A binder for this site had to solve two chemical problems at once: cover a hydrophobic patch on a largely helical surface, and accommodate the acidic and basic side chains around it. The target was a MarR family transcriptional regulator from Oxalobacteraceae, and the binder was a nanobody.

The target sequence: MASPKKSVKTVSVEATTLYMLAAAHHGVRTQIEAALKQFDLTPIQYTVLSVIEHKPGLSSAALARRFYVSPQNMGQLLTLLEQRGLLTRAENPENRRLLIVNLTEEGRSIQALGAIQMQAVERAALKNVPADSIDAFRDTLSIVVNTLRS

The starting nanobody: QVQLQESGGGLVQAGGSLRLSCAASGGELGKMAWGWFRQAPGKEREFVAASLGKRGRKYYADSVRGRFTISRDNAKNTVYLEMNSLKPEDTAVYYCAALDLLNRRKAWKSMGPFWGQGTQVTVSS

Every structure and outcome here was a computed prediction, and none was measured in an experiment. Residues are numbered sequentially along each chain, without an antibody numbering scheme. All mutations were in the binder, and each variant was compared with the working design, meaning the best one up to that point.

## Variant 1: Ser110Glu

We begin in CDR3, the third binding loop, where Ser110Glu replaced a serine that had no steady contact with the target. Binding was evaluated, and the mutation was predicted to help.

The glutamate found no steady partner either. Elsewhere, binder Leu99 gained contact with target Leu113, while binder Glu44 and Trp115 left target Ala124 and Ile116, respectively. These shifts did not clearly explain the gain. Ser110Glu entered the working design.

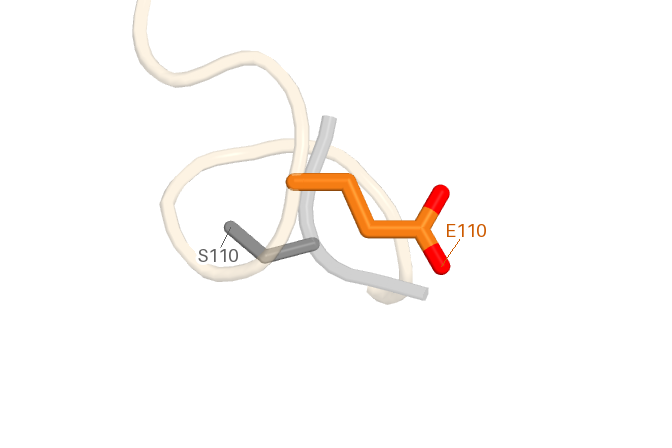
Ser110Glu is shown with the old side chain gray and the new one orange; target residues, blue in close-ups, were too distant to draw here. Only one of the repeated predictions is pictured each time, with dashes for its possible hydrogen bonds; some don't hold up in repeat predictions, and the text doesn't count them.

## Variant 2: Tyr59Arg+Leu99Gly

Next came Tyr59Arg+Leu99Gly. Binder Tyr59, in CDR2, lay against target Phe39 and Ile110 and hydrogen-bonded to target Arg84, while binder Leu99, in CDR3, rested on target Leu113. Predicted binding under this pair was severely impaired.

The binder could no longer be placed with confidence, so there were no new contacts to interpret. Putting a charge beside hydrophobic residues and deleting a leucine side chain could each have been costly. The pair was dropped.

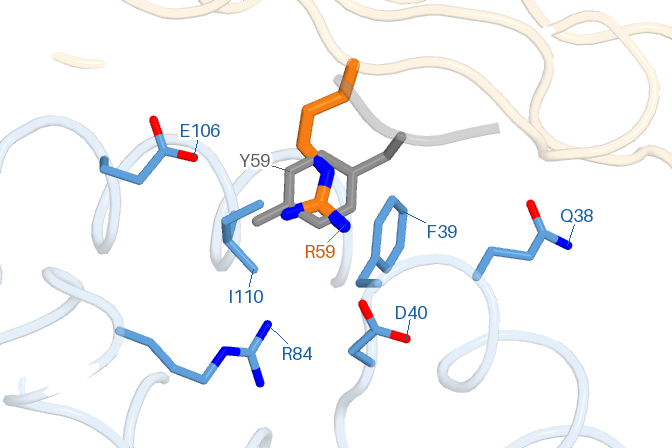
Tyr59Arg is shown with target Gln38, Phe39, Asp40, Arg84, Glu106 and Ile110.

## Variant 3: Leu99Met

Leu99Met exchanged the branched side chain on target Leu113 for a longer, unbranched one. Its computed effect on binding was unfavorable.

Methionine reached both Ala112 and Leu113 of the target, and binder Leu101 gained contact with target Ser109. Notice that touching more residues did not mean a better design. Perhaps the flexible methionine fitted less snugly than leucine, which stayed.

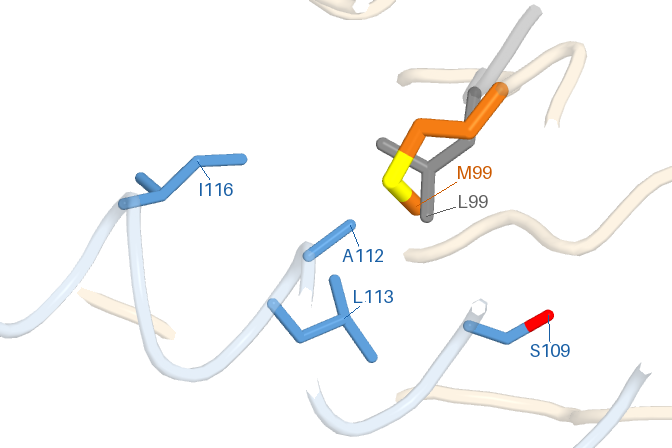
Leu99Met is shown with target Ser109, Ala112, Leu113 and Ile116.

## Variant 4: Lys109Arg+Gly112Lys

Lys109Arg+Gly112Lys changed two CDR3 residues: Lys109 only grazed target His54, and Gly112 had no steady partner. When binding was evaluated, the pair was predicted to help.

Binder Arg109 formed a salt bridge with target Glu122 and lay against target Arg138, despite their like charges. Binder Lys112 made no steady contact. Nearby, binder Trp108 settled against target Gln119, and binder Met111 gained contact with target Ala115 and a backbone hydrogen bond to target Gln119.

Arginine's flat guanidinium group can both pair with a carboxylate and stack on another arginine, which may have suited this spot, although the two mutations were not separated here. Both were carried forward alongside Ser110Glu.

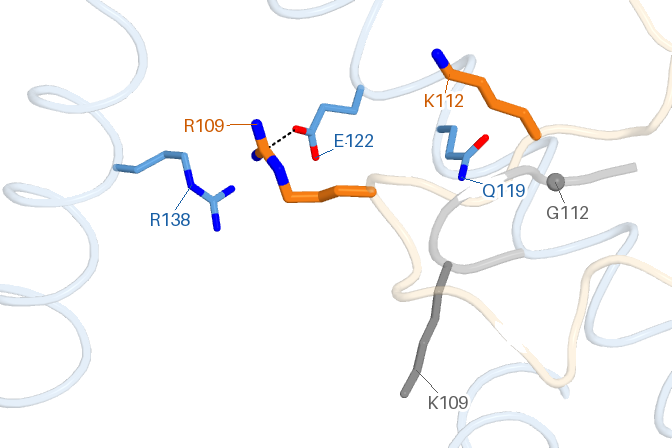
Lys109Arg+Gly112Lys is shown with target Gln119, Glu122 and Arg138, with the old binder laid onto the new pose.

## Variant 5: Leu99Ile

With Leu99Ile, the side chain that touched target Leu113 kept its size but branched closer to the backbone. Modelled binding to the target was impaired.

Isoleucine touched target Ala112, Leu113 and Ile116. Among other rearrangements, binder Phe47 lost target Leu113, and binder Arg55 lost its polar links to target Arg84 and Glu106. The likely lesson was that shape mattered here as well as hydrophobicity. Leucine was retained.

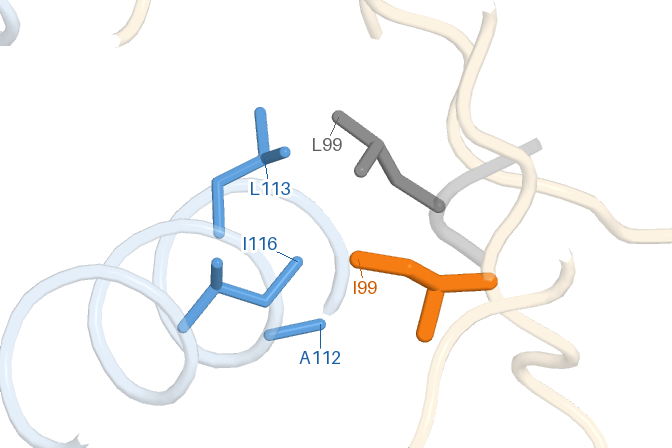
Leu99Ile is shown with target Ala112, Leu113 and Ile116.

## Variant 6: Met32Phe+Met111Leu

Met32Phe+Met111Leu replaced two methionines. Binder Met32, in CDR1, had no steady contact, while binder Met111 touched target Ala115 and hydrogen-bonded through its backbone to target Gln119. The predicted effect on binding was essentially null.

Binder Phe32 reached target Glu105, and binder Leu111 kept both of the methionine's interactions. That seemed reasonable, since a backbone hydrogen bond can survive a change of side chain. Neither mutation was adopted.

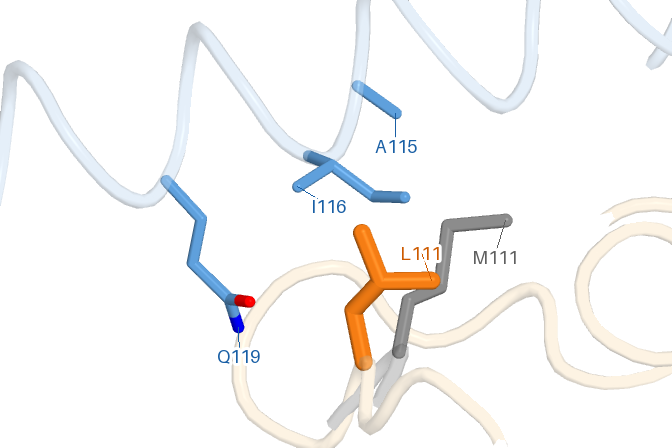
Met111Leu is shown with target Ala115, Ile116 and Gln119.

## Variant 7: Met32Phe

Met32Phe then came alone, again replacing a methionine without a steady partner. In the computed evaluation, it neither helped nor hurt binding.

This time the ring made no lasting contact, suggesting that its earlier encounter with target Glu105 was incidental. By comparison with the previous variant, Met111Leu also looked roughly neutral. The working design stood.

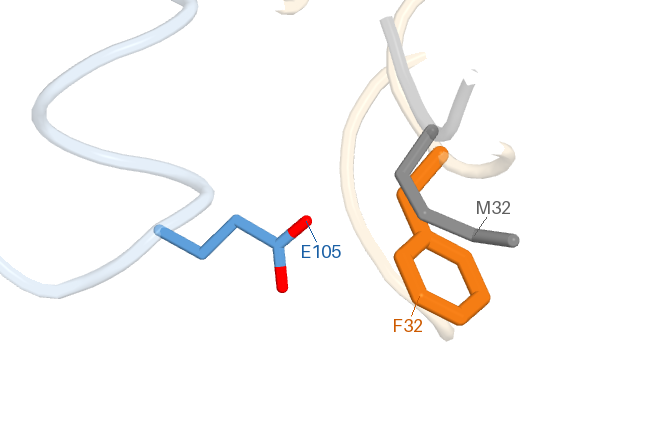
Met32Phe is shown with target Glu105.

## Variant 8: Ala50Met+Tyr59Phe

In CDR2, Ala50Met+Tyr59Phe enlarged an alanine that just brushed target Leu113 and removed the hydroxyl from the tyrosine that met target Phe39, Ile110 and Arg84. Predicted binding was greatly impaired.

Binder Met50 pressed against target Leu113, and binder Phe47 lost its contact there. Binder Phe59 kept the ring's hydrophobic contacts but lost the hydrogen bond to target Arg84. Crowding, the missing hydroxyl, or both could have been responsible. Neither mutation was kept.

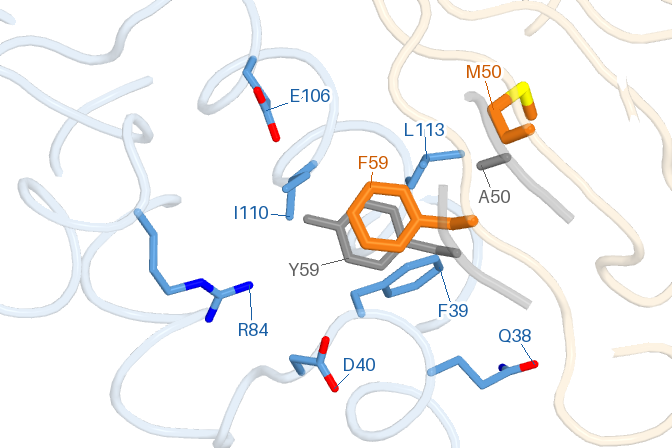
Ala50Met+Tyr59Phe is shown with target Gln38, Phe39, Asp40, Arg84, Glu106, Ile110 and Leu113.

## Variant 9: Lys54Ala+Met111Leu

Lys54Ala+Met111Leu removed a CDR2 lysine with no steady contact and revisited the methionine beside target Ala115 and Gln119. The modelled effect on binding was unfavorable.

Binder Leu111 again preserved both interactions, and binder Ala54 had no steady partner. Because Met111Leu had looked neutral, suspicion fell on Lys54Ala, perhaps through longer-range electrostatics, but the contacts offered no explanation. The pair was set aside.

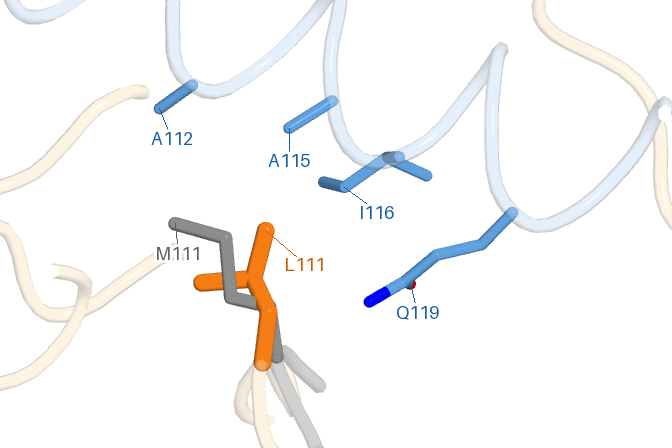
Met111Leu is shown with target Ala112, Ala115, Ile116 and Gln119.

## Variant 10: Tyr59Pro

Tyr59Pro changed only the tyrosine spanning target Phe39, Ile110 and Arg84. Binding was evaluated, and the mutation was predicted to hurt it badly.

Proline retained contact with target Phe39 alone, and binder Arg55 lost its polar links. Proline lacks tyrosine's reach and hydroxyl, and it may also have strained the backbone. Here a single mutation showed that this position mattered, and tyrosine stayed.

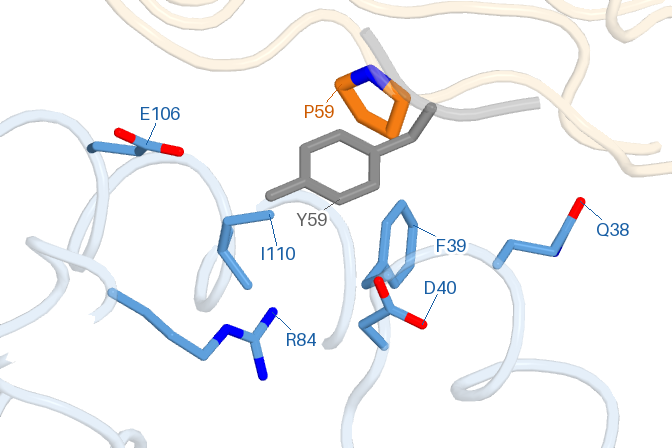
Tyr59Pro is shown with target Gln38, Phe39, Asp40, Arg84, Glu106 and Ile110.

## Variant 11: Arg109Met

Arg109Met put a long, neutral side chain in place of the arginine that paired with target Glu122 and lay against target Arg138. Computed binding to the target was impaired.

Methionine lost both partners and only skimmed target Gln119, while binder Trp108 lost its backbone hydrogen bond to that glutamine. This supported the inference that the charged head of arginine was useful and that length alone was insufficient. Arginine remained.

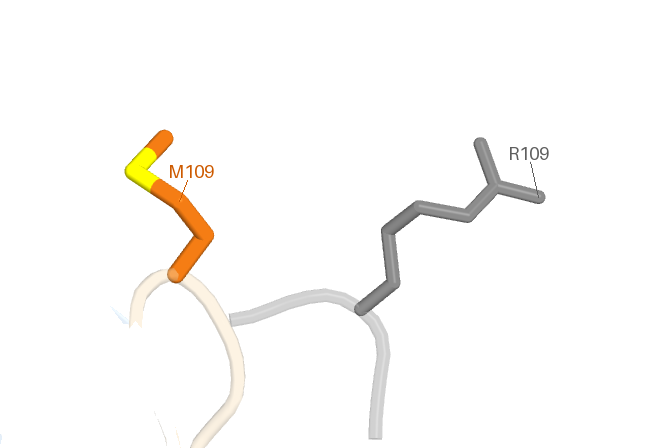
Arg109Met is shown with the old binder laid onto the new pose and no target residue near enough to draw.

## Variant 12: Arg109Asn+Pro113Thr

Arg109Asn+Pro113Thr altered the same partner of target Glu122 and Arg138, along with a CDR3 proline resting on target Ile116. The predicted effect on binding was unfavorable.

Binder Asn109 scarcely reached target Gln119, and binder Thr113 only brushed target Ile116. Binder Trp108 and Met111 each lost an interaction with target Gln119. The missing salt bridge was a plausible cause, leaving the threonine's share uncertain. Both mutations were dropped.

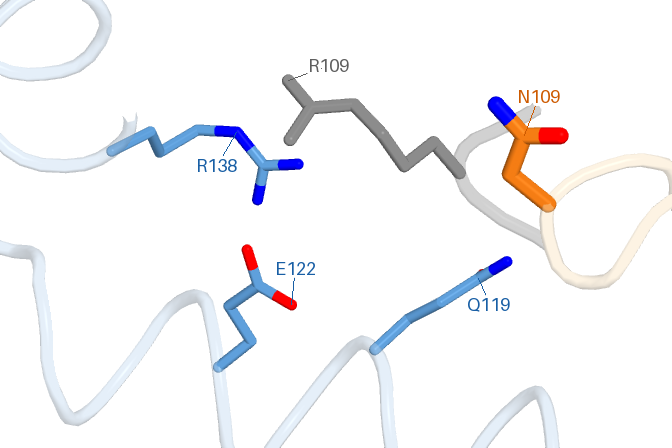
Arg109Asn is shown with target Gln119, Glu122 and Arg138.

## Variant 13: Arg57Tyr

Arg57Tyr replaced a CDR2 arginine that sat near the like charge of target Arg84. On evaluation, it was predicted to hurt binding.

Tyrosine found no steady contact. Binder Arg104 gained a salt bridge with target Glu53, but binder Arg55 lost its polar links and binder Met111 left target Ala115. Relieving an apparent repulsion may have unsettled the wider interface, although no single contact explained the result. The arginine was kept.

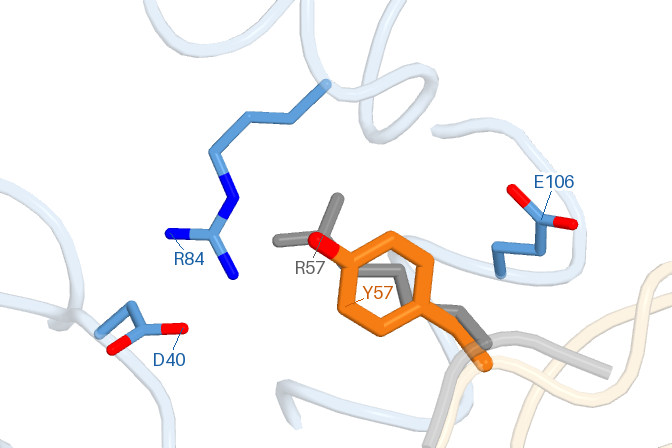
Arg57Tyr is shown with target Asp40, Arg84 and Glu106.

## Variant 14: Leu99Arg+Arg104Lys

Back in CDR3, Leu99Arg+Arg104Lys changed the leucine on target Leu113 and an arginine lying against target Arg108. Modelled binding under this pair was severely impaired.

The binder shifted its pose. Its Arg99 only grazed target Arg108 and Ser109, and its Lys104 hardly reached target Arg108. Binder Phe47 lost target Leu113, and binder Trp108 lost target Gln119. A charge at the hydrophobic patch was the likelier culprit, though it was not tested alone. The working design was unchanged.

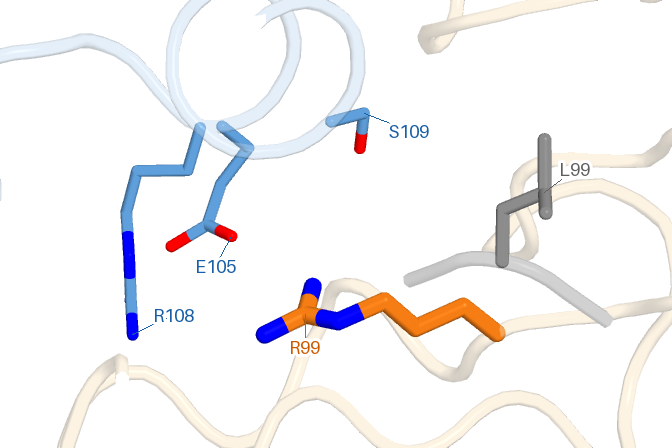
Leu99Arg is shown with target Glu105, Arg108 and Ser109, with the old binder laid onto the new pose.

## Variant 15: Arg55Lys

Arg55Lys kept the charge of a CDR2 residue that formed a salt bridge with target Glu106 and a hydrogen bond to the backbone of target Arg84. The computed effect on binding was about null.

Yet lysine held neither interaction. Those bonds may have contributed little, as often happens when water competes for polar groups, so we should hesitate to blame their loss for earlier setbacks. The mutation was not carried forward.

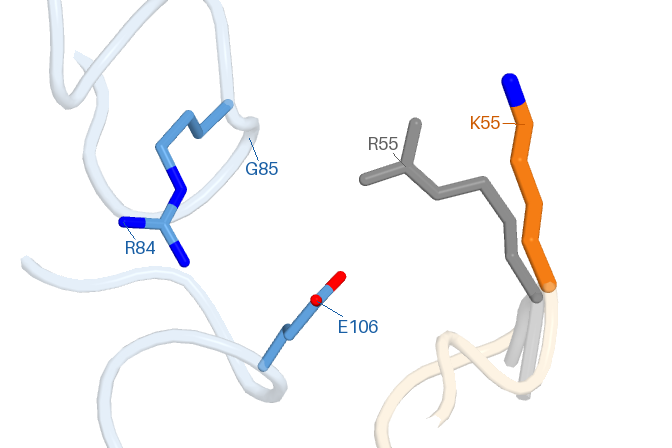
Arg55Lys is shown with target Arg84, Gly85 and Glu106.

## Variant 16: Met111Leu+Pro113Met

Met111Leu+Pro113Met changed the methionine at target Ala115 and Gln119 and the proline on target Ile116. Binding was evaluated for the pair, which was predicted to hurt it.

Binder Met113 still touched target Ile116. Binder Leu111 touched target Ala115 and Ile116 but lost the backbone hydrogen bond to target Gln119. Since leucine had preserved that bond before, the proline's rigidity may have been holding the loop in place. Neither mutation was adopted.

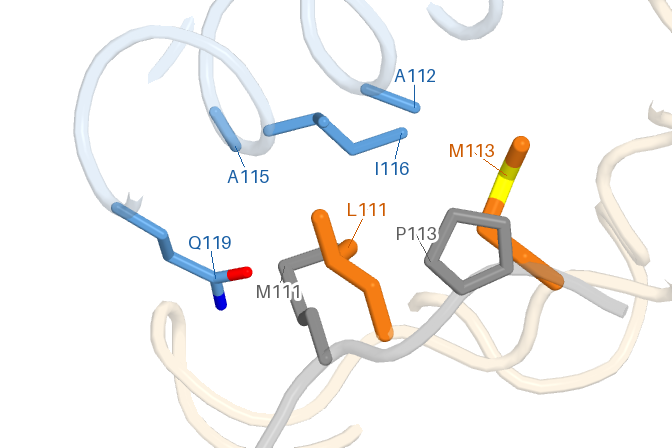
Met111Leu+Pro113Met is shown with target Ala112, Ala115, Ile116 and Gln119.

## Variant 17: Asn103Tyr

Asn103Tyr put an aromatic ring in place of a CDR3 asparagine that rested against target Arg108. Predicted binding to the target was impaired.

Tyrosine made no steady contact, possibly because it was too bulky to sit where asparagine had. The asparagine stayed.

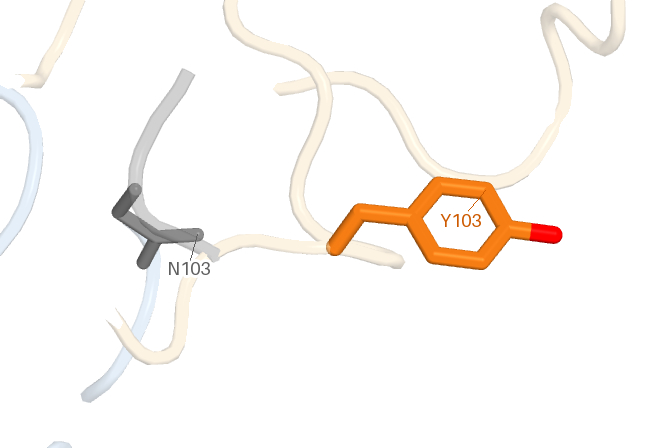
Asn103Tyr is shown with the old binder laid onto the new pose and no target residue near enough to draw.

## The design and its target

The best design overall carried Ser110Glu+Lys109Arg+Gly112Lys. It was predicted to bind better than the starting nanobody, with moderate confidence in the modelled interface.

Its sequence: QVQLQESGGGLVQAGGSLRLSCAASGGELGKMAWGWFRQAPGKEREFVAASLGKRGRKYYADSVRGRFTISRDNAKNTVYLEMNSLKPEDTAVYYCAALDLLNRRKAWREMKPFWGQGTQVTVSS

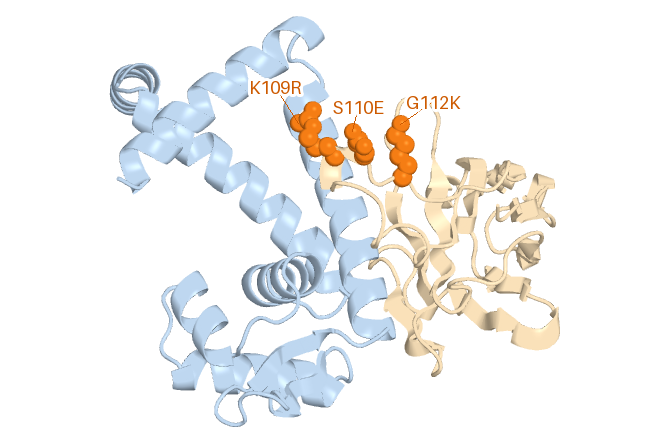
The final complex is shown with the target pale blue, the binder pale orange, and the side chains that differ from the start as orange spheres.

So what did this target want? At the hydrophobic patch, the predictions favored a particular fit over extra contacts. That meant leucine at binder position 99, against target Leu113, and tyrosine at binder position 59, covering target Phe39 and Ile110 while hydrogen-bonding to target Arg84. Binder Phe37, Phe47, Leu52 and Leu102 also covered this surface, though none was varied.

At the polar edge, the predictions favored arginine at binder position 109, paired with target Glu122. Beside it, the backbone at binder Trp108 and Met111 held target Gln119, probably helped by binder Pro113 on target Ile116. Keeping binder Arg57 and Asn103 was also favored, as was binder Glu110 and, less certainly, Lys54, although those last two had no steady contacts. Met32Phe, Arg55Lys and apparently Met111Leu were tolerated without gain.

The predictions argued against reshaping binder Leu99, replacing binder Tyr59 or neutralizing binder Arg109. On the less direct evidence of paired mutations, they also argued against bringing charge or extra bulk into the hydrophobic patch.